Changing a nanobody against a bacterial YkoF domain

A phenylalanine, set among charged and polar neighbours, marks a largely helical site on the target, a bacterial protein annotated as containing a putative thiamin/hydroxymethyl pyrimidine-binding YkoF domain. The binder was a nanobody of 121 residues. All structures and binding outcomes described here were computed, and none was measured.

Target sequence: MLITAQFSIYPLKVENYGDYVYDTVRIVKSFGLDVTVGPTSSVTYGDSELIFKAFNEVMRQFEGKVHFVFVITLSNACPKP

Starting nanobody: QVQLVESGGGLVQAGGSLRLSCAASGFISSDDIMWWYRQAPGKEREWVAAIILRDGDSWYADSVKGRFTISRDNAKNTVYLQMNSLKPEDTAVYYCNVLSFARPRRDDSYWGQGTQVTVSA

The two are predicted to dock like this:
């Protein structure tokens, strides 16, 4: 189903947290999803199965490298951005 | 620094096939993601397909699903795009890209020179 996903990632106890934020956006884009980067969060729109696959890969890439909080808000009620 | 070289493009008639190659030099890790974009004249770049080098898991744009197959040969640091049942609307310059996690530097989403694919009616 088509959804809007707002997401942000908060790497914990690292000095280079910006590298992880940058990598998160790049991973989502590598699944063919457009990403609008905002000051505190990012937004993507697309098929829910594709979006969840992209978010799972973000988590897999960071597994064992950094602890994080990944905040995700999903809606099926938003118009395409 | 990772450098990417695309090859395998050419002129082919509709319904034909081509195999594109993307050879990477420099350090590549199994965690890396590689993908293809294409750009037709006067149009914006279109994402085509991606592959995760770790396990070969892959994803395709709807416009190419069922016709194109992305694959990798990690021993050769090379990713392939097998293009079957080609259509005139597939005509474009095809570029590969890599998202590398194995380096200290991460801001080099580098496009190579690309390889031209032309599909005649």

Residues are numbered sequentially along each chain, without an antibody numbering scheme. In the starting model, the binder's CDR1 reached target Ser30, Gln61 and Lys65, and framework Trp47 lay against target Ser30, Phe31 and Gly32. CDR2 met the target helix running through Leu50, Lys53, Glu57 and Arg60, while CDR3 covered target Asp23, Arg26 and Ile27. Each mutant was made from the running best and compared with it.

1. Introduced together, W35F, L99Y and D107N were a large setback for predicted binding. Binder Trp35 in CDR1 had rested against target Ser30. In CDR3, Leu99 had lain against target Arg26 and Ile27, and Asp107 had grazed target Tyr22. The mutant could not be placed reliably on the target, and no single change could be blamed. The starting design remained the running best.

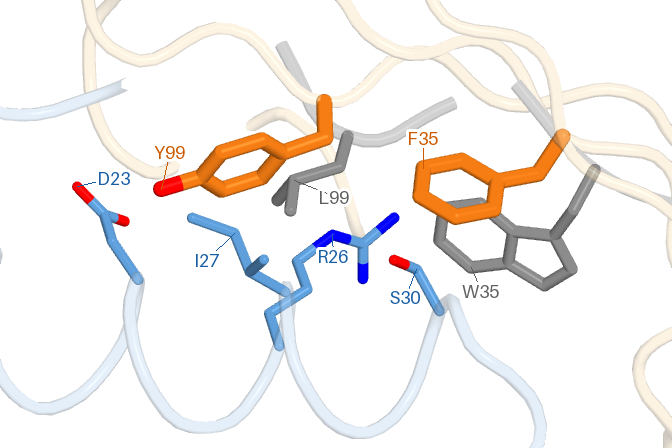
L99Y and W35F near target Asp23, Arg26, Ile27 and Ser30, with old side chains in gray, new ones in orange and target residues in blue. Each close-up shows one of several predicted models, with close polar atoms joined by dashes; the text goes by what most predictions agree on, which may be fewer bonds.

2. Mutant F101H showed diminished binding in the prediction and was dropped. The CDR3 ring of Phe101 had fitted against target Asp23, Ile27 and Gln61. With histidine, no dependable arrangement of the complex emerged. A smaller, more polar ring was probably a poorer partner for the hydrocarbon side chain of target Ile27.

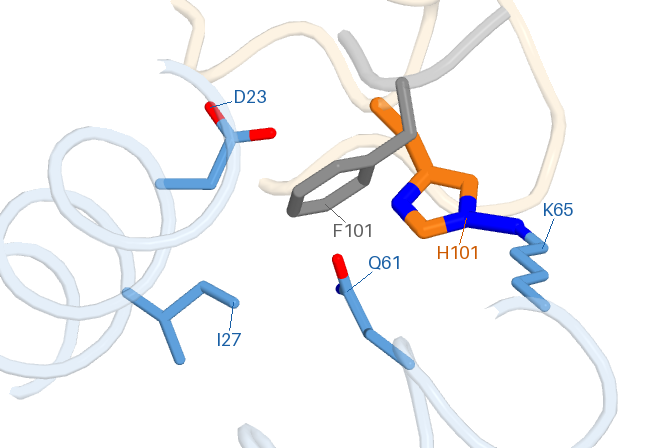
F101H near target Asp23, Ile27, Gln61 and Lys65.

3. With L99Y alone, computed affinity fell far below that of the running best. The binder's position again became uncertain, and leucine was kept. Tyrosine is longer and more rigid and carries a hydroxyl, so it may not have fitted the space beside target Arg26 and Ile27. This change was enough to account for the first mutant's setback, leaving the effects of W35F and D107N unknown.

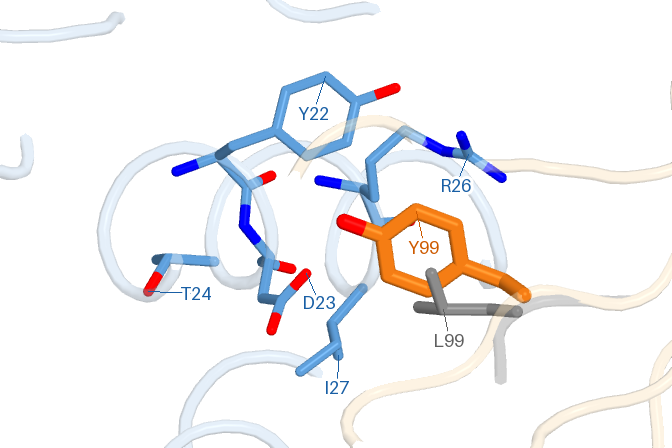
L99Y, laid onto the earlier design's pose, near target Tyr22, Asp23, Thr24, Arg26 and Ile27.

4. For binding to the target, W35V was predicted to be beneficial. Where the tryptophan had pressed against target Ser30, valine only brushed it, and binder Leu99 lost its contact with target Ile27. These losses did not explain the gain, although removing a bulky ring may have relieved crowding. This mutant became the running best.

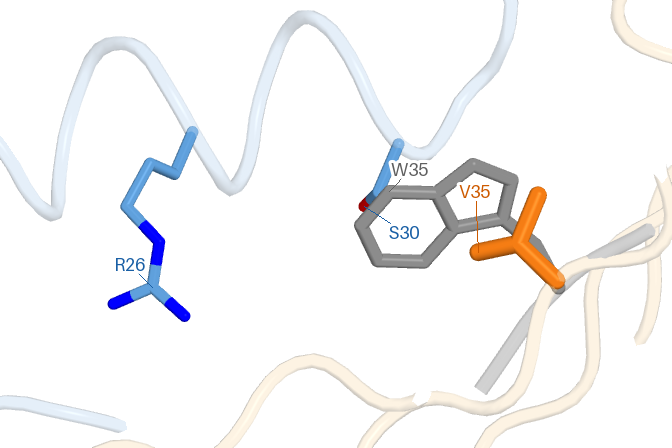
W35V near target Arg26 and Ser30.

5. Given R54M, D57T and S100Y, the binder was expected to bind far worse. In CDR2, Arg54 had formed a salt bridge with target Glu57 and lain alongside target Arg60, while Asp57 had only skimmed target Lys53. In CDR3, Ser100 had made a backbone hydrogen bond to target Arg26. No trustworthy model of the new complex was obtained, so the loss could not be apportioned. All three changes were discarded.

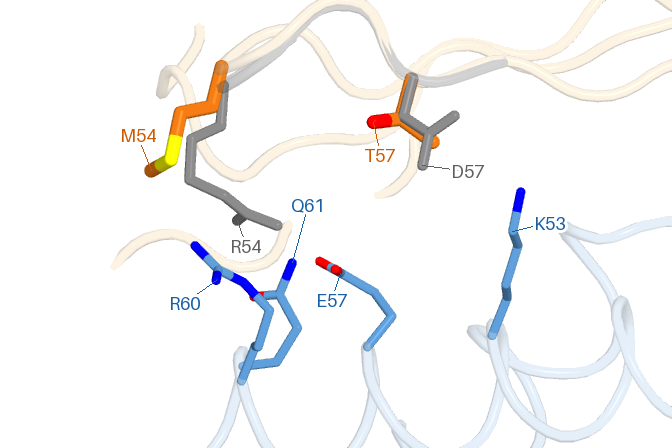
R54M and D57T, laid onto the earlier design's pose, near target Lys53, Glu57, Arg60 and Gln61.

6. Introducing I33H decreased the predicted affinity. Binder Ile33 in CDR1 had made only glancing contact with target Ser30 and Glu57, whereas histidine lay against both and hydrogen-bonded to them. The added contacts did not account for the result. A polar group must shed water to enter an interface, and the new bonds may not have repaid that cost. Isoleucine was retained.

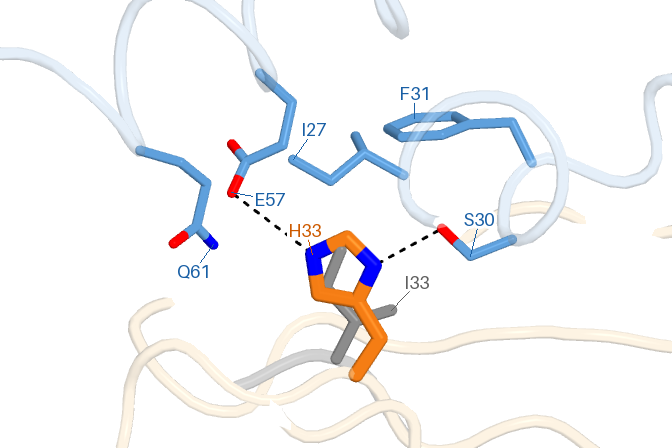
I33H near target Ile27, Ser30, Phe31, Glu57 and Gln61.

7. Introduced into CDR1, D31N was a neutral change for modelled binding. Asparagine kept the backbone hydrogen bond to target Gln61 but, being uncharged, gave up the salt bridge with target Lys65. That ion pair apparently contributed little, as is common where water can compete for the charges. The running best was unchanged.

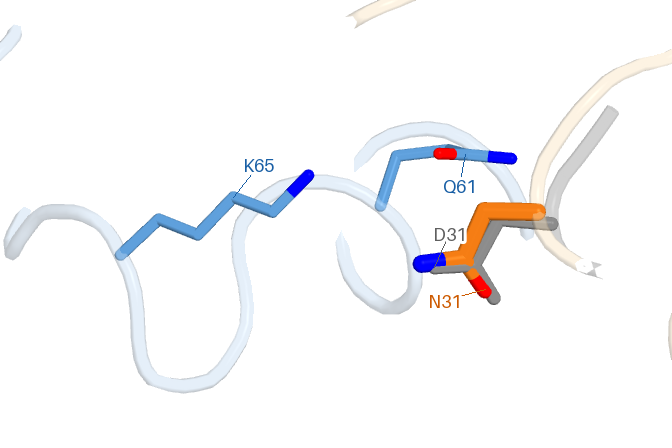
D31N near target Gln61 and Lys65.

8. The mutant carrying I52L, S100T and R105W roughly preserved predicted binding. Leucine in CDR2 leaned on target Glu57 as isoleucine had, and Thr100 maintained the backbone hydrogen bond to target Arg26. In CDR3, Arg105 had formed a salt bridge with target Asp19 and lain against target Tyr22, but tryptophan merely grazed target Asp19 and Arg26. Binder Asp57 gained a salt bridge with target Lys53. The set was tolerated, possibly through offsetting effects, and was not carried forward.

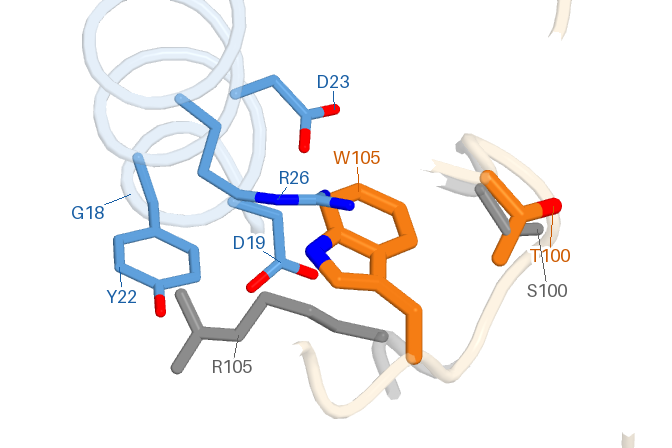
R105W and S100T near target Gly18, Asp19, Tyr22, Asp23 and Arg26.

9. With M34L, computed affinity approximately matched that of the running best. Neither side chain at this CDR1 position touched the target consistently. Residue 34 probably faced the nanobody's core, where similarly sized hydrophobic residues can often substitute for each other. Methionine stayed.

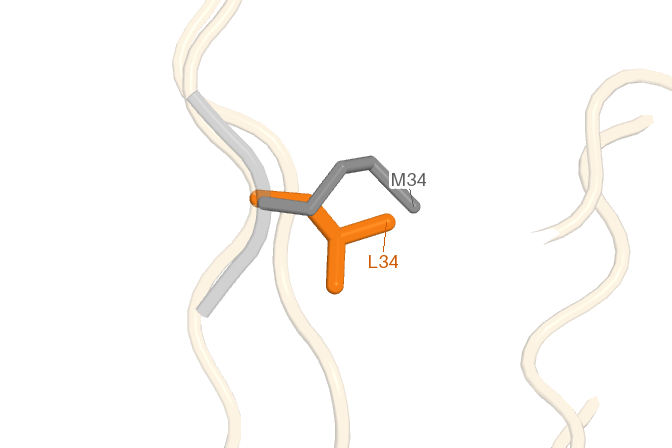
M34L, with no target residue close enough to be drawn.

10. For binding to the target, R54M alone was predicted to be detrimental. Methionine lost the salt bridge with target Glu57 and scarcely reached target Arg60. It also removed a positive charge from beside Arg60, but any relief from repulsion seemed too small to compensate. Arginine was kept. The decline was milder than in mutant 5, suggesting that D57T, S100Y or both had added to that loss.

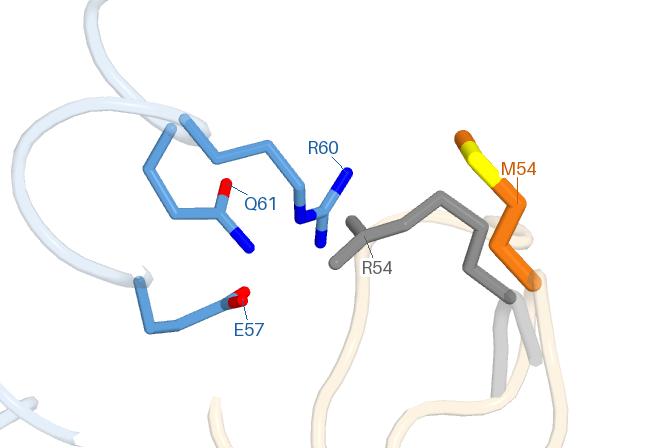
R54M near target Glu57, Arg60 and Gln61.

11. Given V35N, the binder was expected to bind far worse. Asparagine brushed target Ser30 just as valine had, and binder Asp57 gained a salt bridge with target Lys53, so the contacts offered no explanation. Taken with W35V, the result suggested that this position favored a side chain both small and nonpolar, perhaps because an amide would be enclosed without good hydrogen-bonding partners. Valine remained.

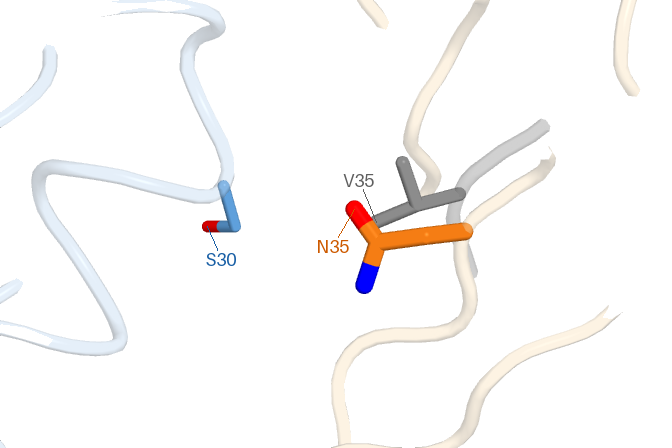
V35N near target Ser30.

12. Introducing D31L, I52P and F101W sharply decreased the predicted affinity, and the mutant was set aside. The original residues had all engaged the target: Asp31 with target Gln61 and Lys65, Ile52 with target Glu57, and Phe101 with target Asp23, Ile27 and Gln61. The new binding geometry was uncertain. Proline could have distorted CDR2, and tryptophan could have been too large, but neither possibility was tested separately.

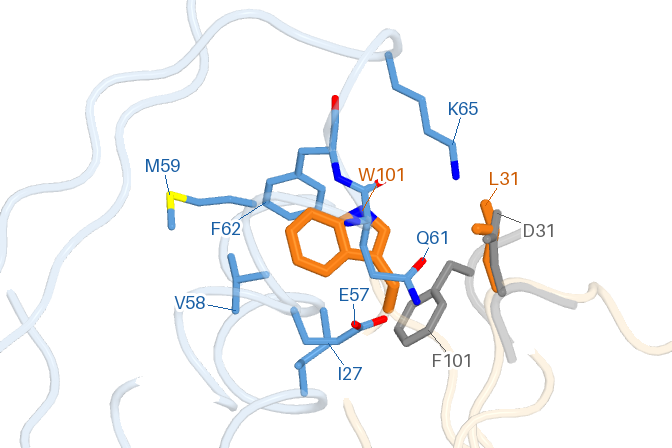
F101W and D31L, laid onto the earlier design's pose, near target residues including Ile27, Glu57, Gln61 and Lys65.

13. Introduced into CDR2, W59Y was an improvement for predicted binding. Tyrosine lay against target Phe31, Leu50 and Lys53, just as tryptophan had. An aromatic ring suits this patch, which offers two hydrophobic side chains and the hydrocarbon stem of a lysine. The unchanged partners left the gain unexplained, though the narrower ring may have fitted more easily. The running best now carried W35V and W59Y.

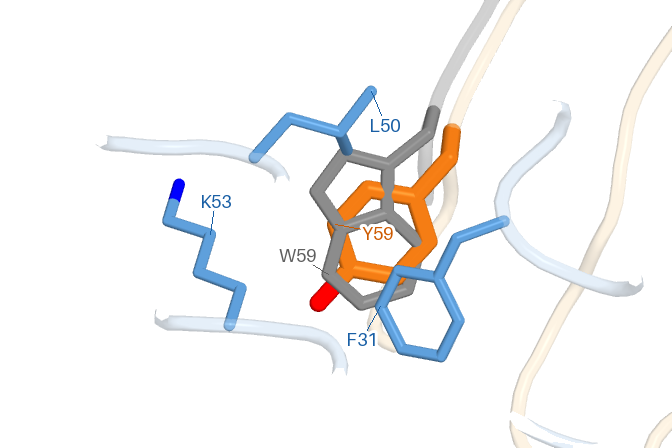
W59Y near target Phe31, Leu50 and Lys53.

14. Mutant P104L showed diminished binding in the model. Neither residue at this CDR3 position made lasting contact with the target, yet both neighbours were affected. Binder Arg103 lost a salt bridge with target Asp23, and binder Arg105 lost contact with target Tyr22. Proline restricts the backbone and had probably helped hold the loop in shape, so its influence appeared indirect. It stayed in the running best.

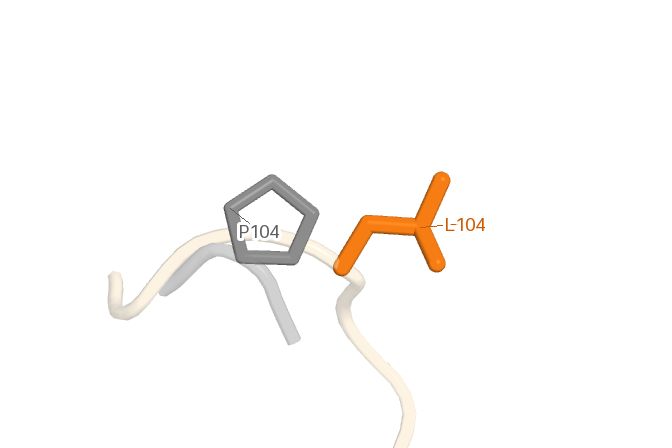
P104L, with no target residue near enough to be shown.

15. With D31N, A50N and R105G, computed affinity increased relative to the running best. Asn31 again kept the backbone hydrogen bond to target Gln61 without the salt bridge to target Lys65. In CDR2, Ala50 had hardly reached target Ser30, whereas asparagine hydrogen-bonded to its backbone. Gly105 exchanged the arginine's contacts with target Asp19 and Tyr22 for a backbone hydrogen bond to target Asp23.

The surrounding contacts also shifted. Binder Pro104 settled against target Tyr20, binder Arg106 made a backbone hydrogen bond to target Arg26, and binder Arg54 lay against target Arg60. Binder Arg103 lost target Asp19 and Asp23, and binder Asp108 lost its salt bridge with target Arg26. Glycine's flexibility may have let CDR3 reseat itself. Since D31N had been neutral earlier, A50N and R105G were the likelier contributors, but neither was isolated. All three entered the running best.

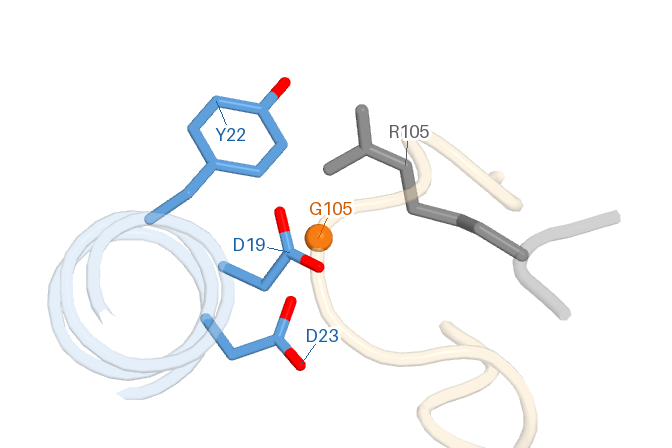
R105G near target Asp19, Tyr22 and Asp23, with the old binder laid onto the new pose.

16. For binding to the target, N50D was predicted to be strongly detrimental. Aspartate lost the hydrogen bond to the backbone of target Ser30 and only skirted target Ser30 and Phe31. Binder Trp47 also ceased to rest against Ser30. An amide can donate a hydrogen bond to a backbone carbonyl, while a charged carboxylate cannot and is costly to bury. That difference plausibly explained the loss, and asparagine was kept.

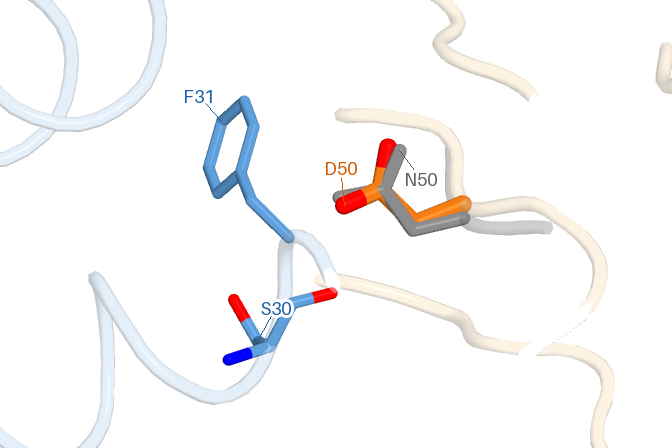
N50D near target Ser30 and Phe31.

17. Given I52A, the binder was expected to bind worse. Isoleucine had lain against target Glu57, which alanine could scarcely reach. Binder Ile33 gained contact with that glutamate, apparently without making up the difference. Together with the tolerance of leucine in mutant 8, this suggested a need for enough aliphatic bulk to cover the glutamate's stem. Ile52 was retained.

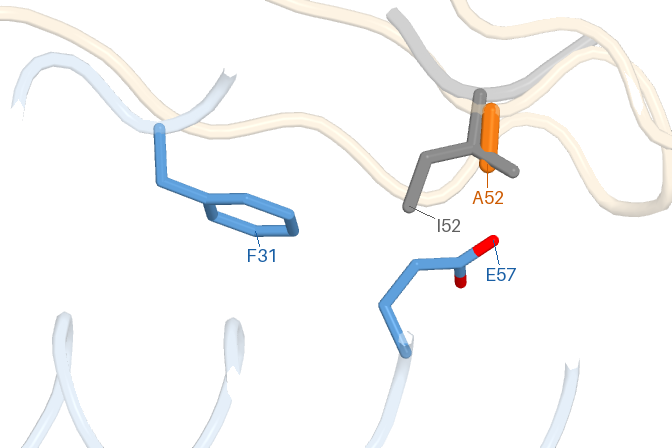
I52A near target Phe31 and Glu57.

18. Introducing I28L left the predicted affinity essentially unchanged. Neither isomer at this CDR1 position engaged the target consistently. Nearby, binder Asn31 came to rest against target Gln61 and binder Ile33 against target Ser30, with no clear benefit. The change was not adopted.

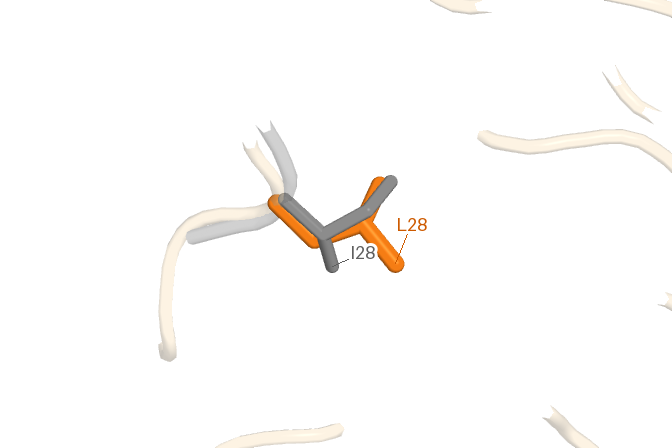
I28L, with no target residue close enough to appear.

The best design overall was mutant 15, carrying D31N, W35V, A50N, W59Y and R105G. It was predicted to bind far better than the starting nanobody, and its interface was modelled with confidence.

Final nanobody: QVQLVESGGGLVQAGGSLRLSCAASGFISSNDIMVWYRQAPGKEREWVANIILRDGDSYYADSVKGRFTISRDNAKNTVYLQMNSLKPEDTAVYYCNVLSFARPGRDDSYWGQGTQVTVSA

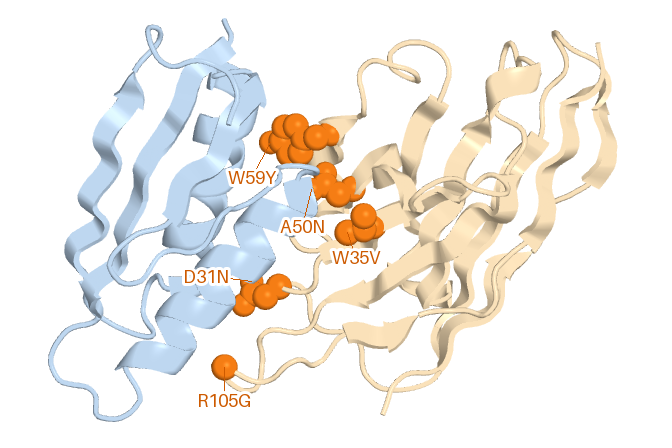
The whole final complex, with the target in pale blue, the binder in pale orange and side chains that differ from the start as orange spheres.

Around target Ser30 and Phe31, the predictions favored a small nonpolar residue at binder position 35 and a neutral hydrogen-bond donor at 50, alongside framework Trp47, which was never varied. Against target Phe31, Leu50 and Lys53, they preferred tyrosine to tryptophan at binder position 59. Target Glu57 was best served by aliphatic bulk at binder position 52 and arginine at 54, while the untested binder Asp55 paired with target Arg60.

Along the target helix bearing Asp23, Arg26 and Ile27, the predictions favored binder Leu99 and Phe101, with proline at 104 and, as part of a combined change, glycine at 105. This CDR3 relied on close packing and backbone hydrogen bonds. A salt bridge to target Lys65 appeared dispensable, and conservative swaps at binder positions 28 and 34 made little difference. The binder changes to avoid, on these predictions, were above all tyrosine at 99, asparagine at 35 and aspartate at 50, followed by histidine at 33 or 101, alanine at 52, methionine at 54 and leucine at 104.